# Reading side-chain swaps in a nanobody against an AP2/ERF domain-containing protein

The target is an AP2/ERF domain-containing protein from a Verrucomicrobiales bacterium: MAAKKKKVTKRPASMRGISRIDQEEKNNHGWFVRLMRDGERYNAFFADKKNGGKGKALALAKKAYAEMVREHERKVAKKKR

The starting nanobody, numbered sequentially along its chain: QVQLAETGGGLVQPGGARTLSCAASESIADALFMGWYRQAPGKPRELVAEINNDGIPMYGDSLKGRFTISRDNAANTVNLQMNNLAPEDTALYYCNAIYLESSKTKDYWGQGTQVTVSS

All structures and binding effects here are model predictions, and experiments might show otherwise.

## Round 1: N53S

With N53S in CDR2, would the binder hold the target more firmly? No, about as firmly, the prediction says. Asparagine and serine both only graze target I21, so little is at stake. The starting design remains the parent, the best so far on which each swap is made.

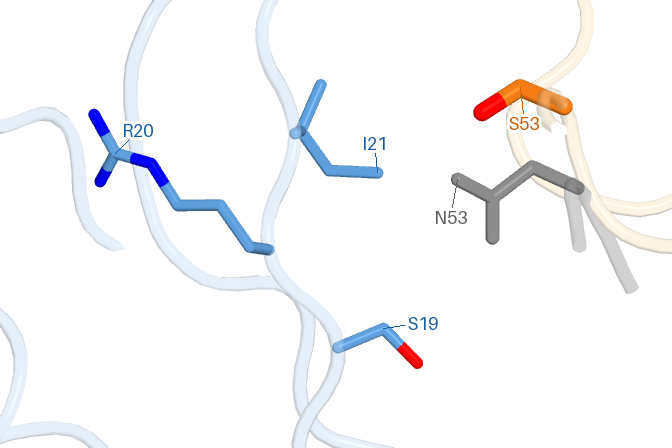
N53S near target S19, R20 and I21, with the old side chain gray, the new one orange and target residues blue. These views use one predicted model apiece and draw its polar contacts as dashes; the description keeps to bonds found in a majority of the models.

## Round 2: L100Y

Does the L100Y variant bind less or more avidly than the parent? Less avidly, as modelled. Tyrosine at this CDR3 position meets target N28 and F45 just as leucine does, so the contacts leave the loss unexplained. Leucine stays.

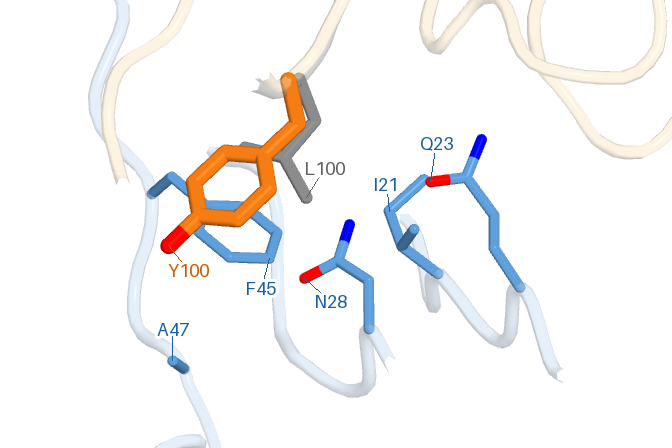
L100Y with target I21, Q23, N28, F45 and A47.

## Round 3: T105P

Would T105P, also in CDR3, bind better or worse? Better, by prediction, and it becomes the parent. Threonine rests on target F32, while proline also reaches the strand residues N43, A44 and F45. Its ring restricts the backbone, which may steady the loop against that surface.

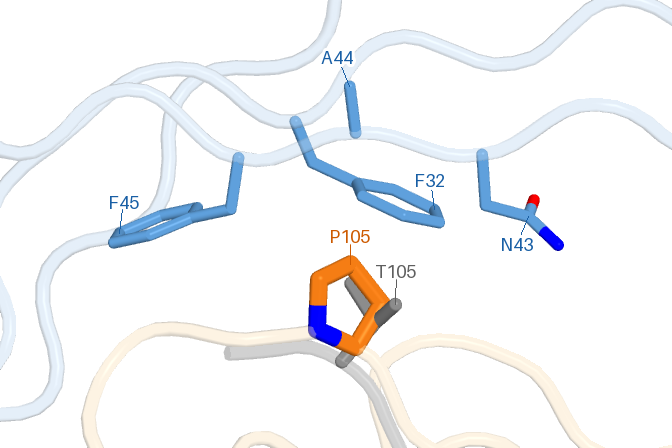
T105P with target F32, N43, A44 and F45.

## Round 4: N96Y

Does N96Y make the binder less effective? Yes, in the computed result, so it is dropped. Like asparagine, this CDR3 tyrosine hydrogen-bonds to target R41, and it adds packing there. But binder Y37 loses its own bond to R41, suggesting that the ring crowds the arginine's other partners.

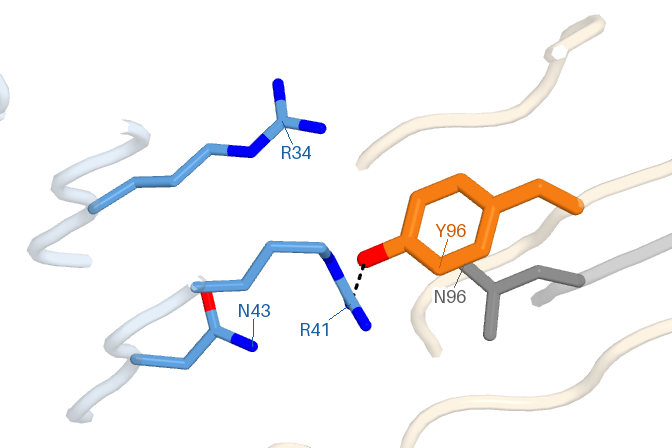
N96Y with target R34, R41 and N43.

## Round 5: P105V

Is P105V an improvement or a regression? A predicted regression, so proline stays. Valine keeps target F32 and N43 but lets go of A44 and F45. A similarly sized nonpolar side chain seems no substitute for the ring.

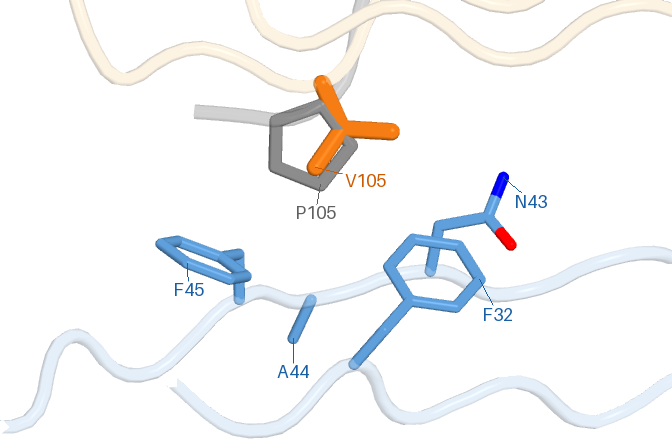
P105V with target F32, N43, A44 and F45.

## Round 6: E50Y

Is E50Y neutral for binding? No, it is modelled as detrimental and is set aside. The CDR2 glutamate forms a salt bridge with target R34, whereas tyrosine finds no stable partner, and binder Y37 stops packing against target R41. Leaving R34 without its countercharge is the likely cost.

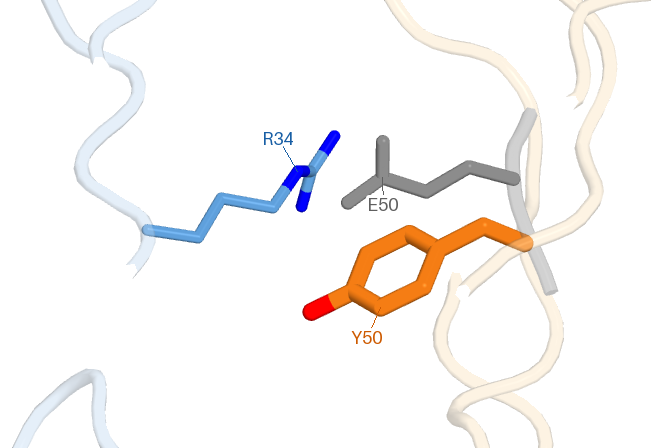
E50Y with target R34.

## Round 7: N96I

Would N96I give the binder a firmer hold? No, a weaker one is predicted, and asparagine stays. Isoleucine's side chain cannot hydrogen-bond and only brushes target R41. Together with N96Y, this suggests that the position needs to be both compact and polar.

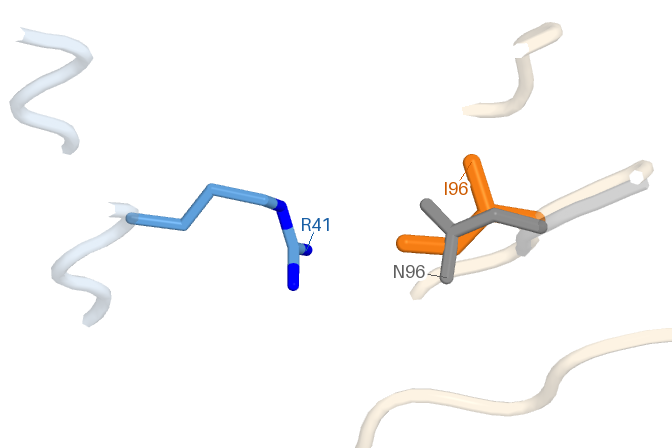
N96I with target R41.

## Round 8: L100F

Is the L100F variant a less or more avid binder? Far less avid, by prediction, and it is discarded. Phenylalanine keeps target N28 and F45, adding packing on I21 and a backbone hydrogen bond to Q23. But the binder shifts on the target. Although binder F33 and I98 gain contacts, D30 loses its salt bridge to target K26, and Y37 loses its hold on target R41. Accommodating the ring may cost more than it brings.

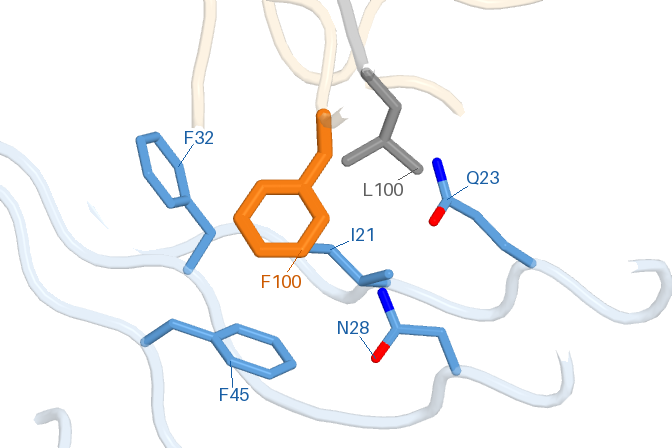
L100F with target I21, Q23, N28, F32 and F45, the old binder laid onto the new pose.

## Round 9: D30Y

Would D30Y in CDR1 bind better or worse than the parent? Better, as computed, and it is carried forward. Aspartate makes a salt bridge with target K26 but sits near the like-charged E25 in the same helix. Tyrosine gives up the bridge, keeps the backbone hydrogen bond to Q23 and the packing on K26, and now packs on Q23 and hydrogen-bonds to E25. Broader packing and relief from repulsion plausibly outweigh the lost bridge.

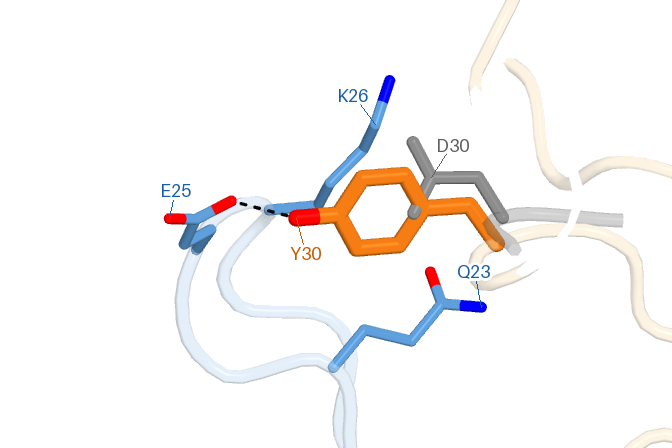
D30Y with target Q23, E25 and K26.

## Round 10: L32Y

Does L32Y in CDR1 leave the binder less effective? Yes, according to the prediction, so it is not kept. Tyrosine retains leucine's contacts with target I21 and F32 and adds F45, while binder Y30 gains packing on target E25. These gains do not explain the decline, though the ring may be too bulky here.

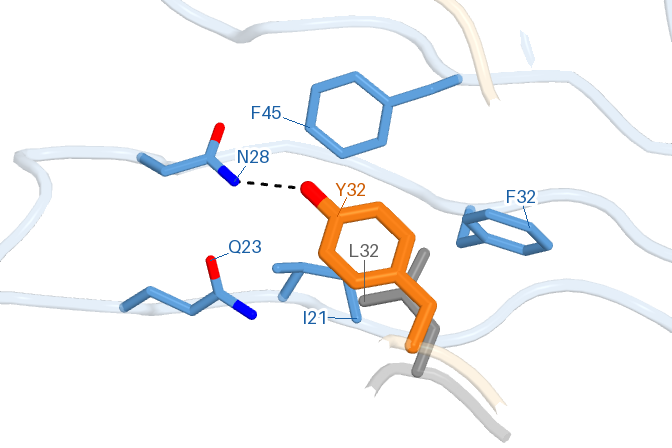
L32Y with target I21, Q23, N28, F32 and F45.

## Round 11: D107E

Is D107E in CDR3 a step forward or back? Neither, since predicted binding is on par, and the parent stands. The longer acid keeps the salt bridge to target R41, although binder Y37 and N96 lose their hydrogen bonds to it. Charge may matter more here than exact length.

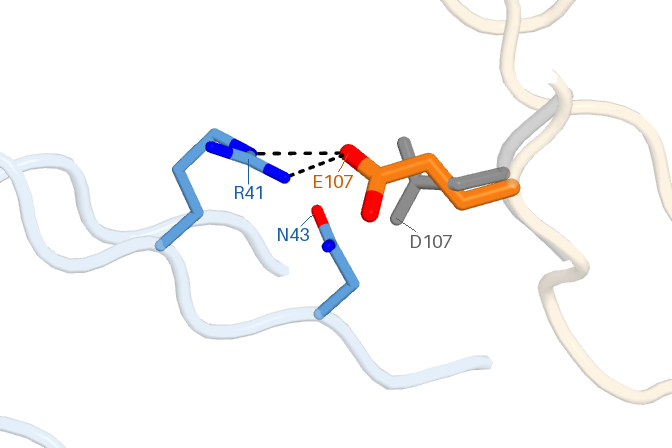
D107E with target R41 and N43.

## Round 12: P105A

Is P105A a neutral change? No, it is predicted to harm binding, and proline remains. Like valine, alanine touches target F32 and N43 but misses A44 and F45. It also lacks proline's backbone constraint.

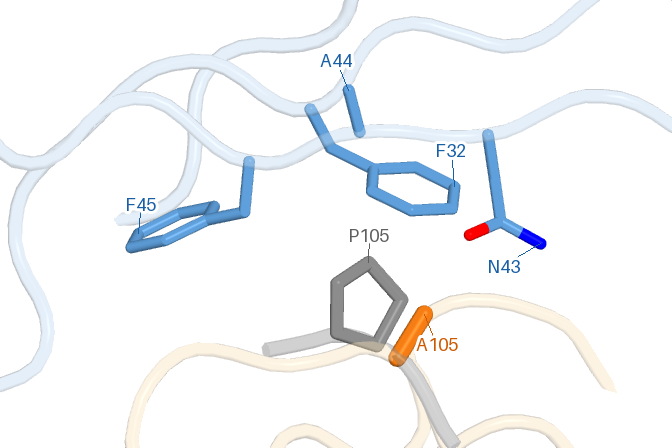
P105A with target F32, N43, A44 and F45.

## Round 13: L100Y

Now that the parent carries P105 and Y30, would L100Y tighten its hold? No, the modelled hold is far weaker, and leucine is retained. Contacts with target N28 and F45 persist, but binder Y30 stops packing on target Q23, and binder Y37 loses its hydrogen bond to target R41. An aromatic ring here seems to unsettle other parts of the interface.

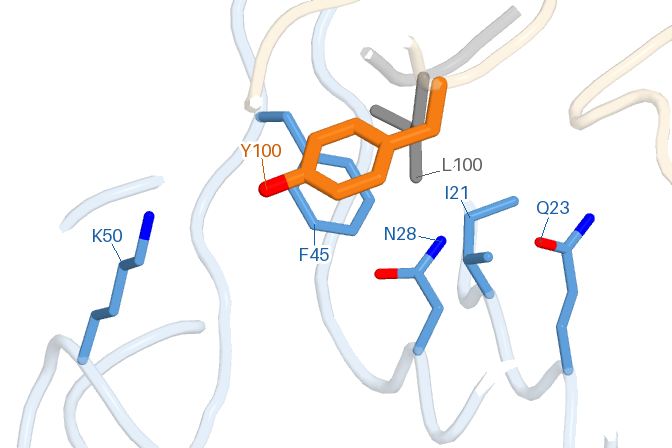
L100Y with target I21, Q23, N28, F45 and K50.

## Round 14: Y30Q

Does the Y30Q variant bind less or more avidly? Less avidly, by prediction, so tyrosine stays. Glutamine keeps the backbone bond to target Q23 and the contact with K26, but loses the packing on Q23 and the bond to E25. Binder Y37 also stops packing against target R41. Being uncharged is apparently not enough to match tyrosine.

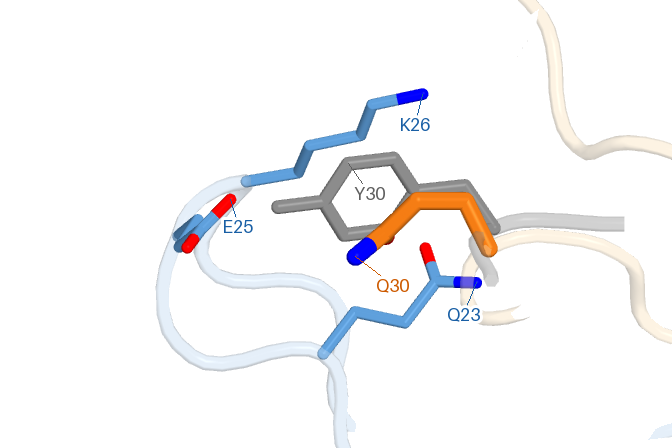
Y30Q with target Q23, E25 and K26.

## Round 15: L32V

Would L32V bind better or worse? Better, as modelled, and it becomes the parent. Valine still packs on target I21 and F32, while binder Y30 gains packing on target E25 and binder L100 on target F32. The smaller side chain may let its neighbours settle closer.

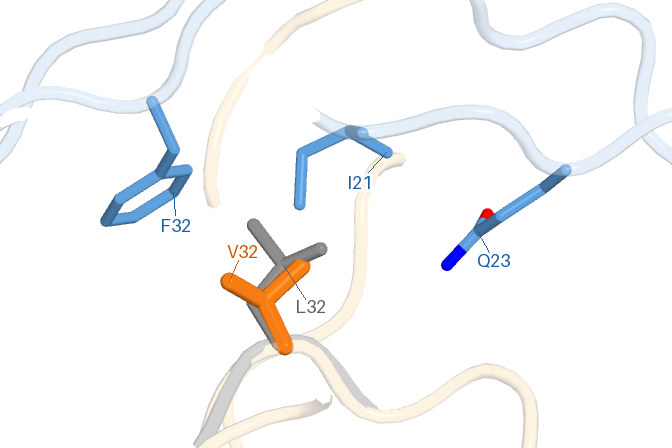
L32V with target I21, Q23 and F32.

## Round 16: Y30W

Does Y30W make the binder less effective? No, it is predicted to be about equally effective, and the parent is unchanged. Tryptophan keeps the packing on target Q23, E25 and K26 and the backbone bond to Q23. The hydrogen bond to E25 disappears, as does a salt bridge from binder E26 to target K26. Aromatic packing thus seems more important than tyrosine's hydroxyl.

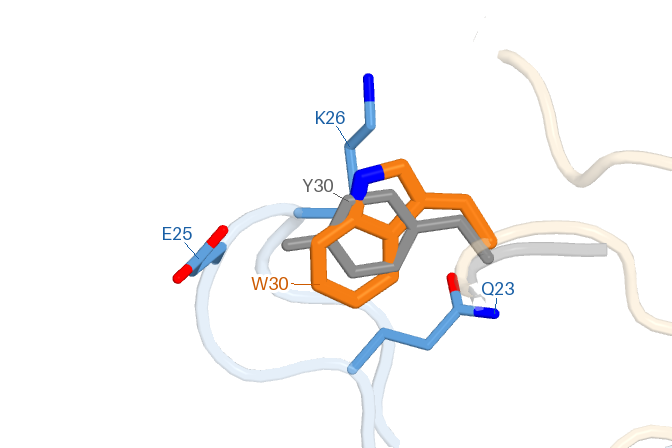
Y30W with target Q23, E25 and K26.

## Round 17: P105L

Is P105L an advance or a setback? A computed setback, so it is dropped. Leucine reaches target F32, N43, A44 and F45, just as proline does, and binder Y37 gains a hydrogen bond to target R34. Yet binder E26 loses its bridge to target K26, Y30 its packing on target E25, and I98 its packing on target F32. Proline's advantage probably includes loop shape as well as reach.

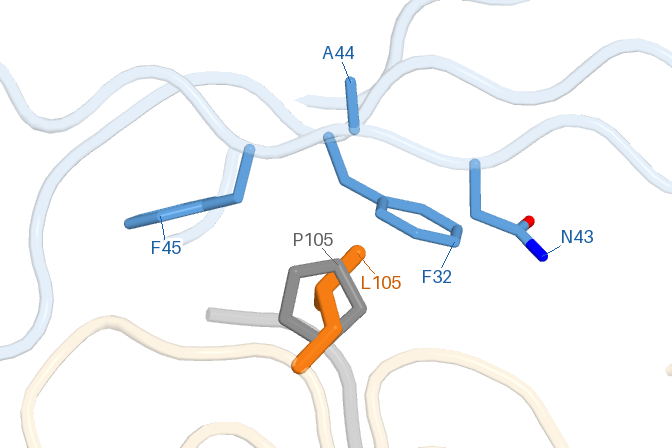
P105L with target F32, N43, A44 and F45.

## Round 18: P105Q

Is P105Q neutral for binding? No, it is predicted to be detrimental, and proline is kept. Glutamine touches target F32 and N43 and hydrogen-bonds to the N43 backbone, but gives up A44 and F45. The bridge from binder E26 to target K26 also goes. The new bond apparently cannot repay these losses.

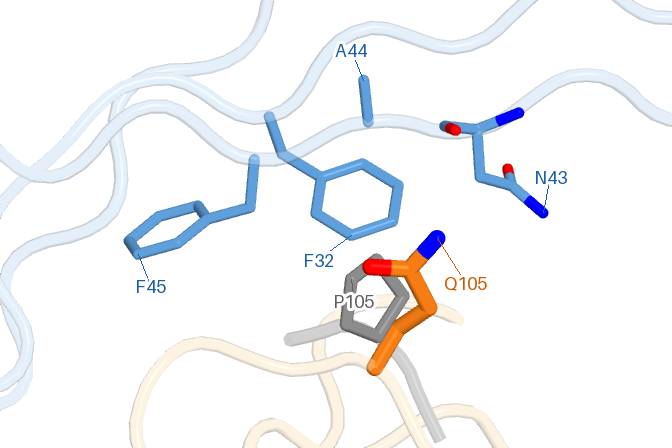
P105Q with target F32, N43, A44 and F45.

## What the target wants

The best design carries T105P, D30Y and L32V. It is predicted to bind far better than the start, with a confidently modelled interface.

Its sequence is: QVQLAETGGGLVQPGGARTLSCAASESIAYAVFMGWYRQAPGKPRELVAEINNDGIPMYGDSLKGRFTISRDNAANTVNLQMNNLAPEDTALYYCNAIYLESSKPKDYWGQGTQVTVSS

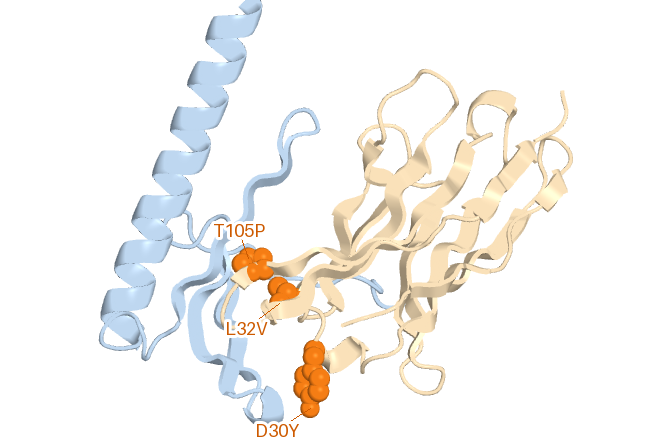
The whole final complex, with the target pale blue, the binder pale orange and side chains that differ from the start as orange spheres.

On the strand surface around target I21, F32 and F45, the predictions favor modestly sized nonpolar side chains: valine at binder position 32, leucine at 100 and proline at 105. Binder F33 and I98 also pack here, though neither was varied. Against target Q23, E25 and K26, they favor an aromatic at binder position 30, either tyrosine or tryptophan.

For the target's arginines, the predictions favor acidic and polar partners. Binder E50 pairs with R34, while R41 takes an acid at 107 and the compact N96, supported by framework Y37 and W109. Binder position 53 accepts asparagine or serine.

The predictions argue against aromatic rings at binder positions 32, 96 and 100, a nonpolar residue at 96, and giving up E50 or P105. Extra contacts at the swapped residue are a poor guide by themselves, so check what happens across the rest of the interface.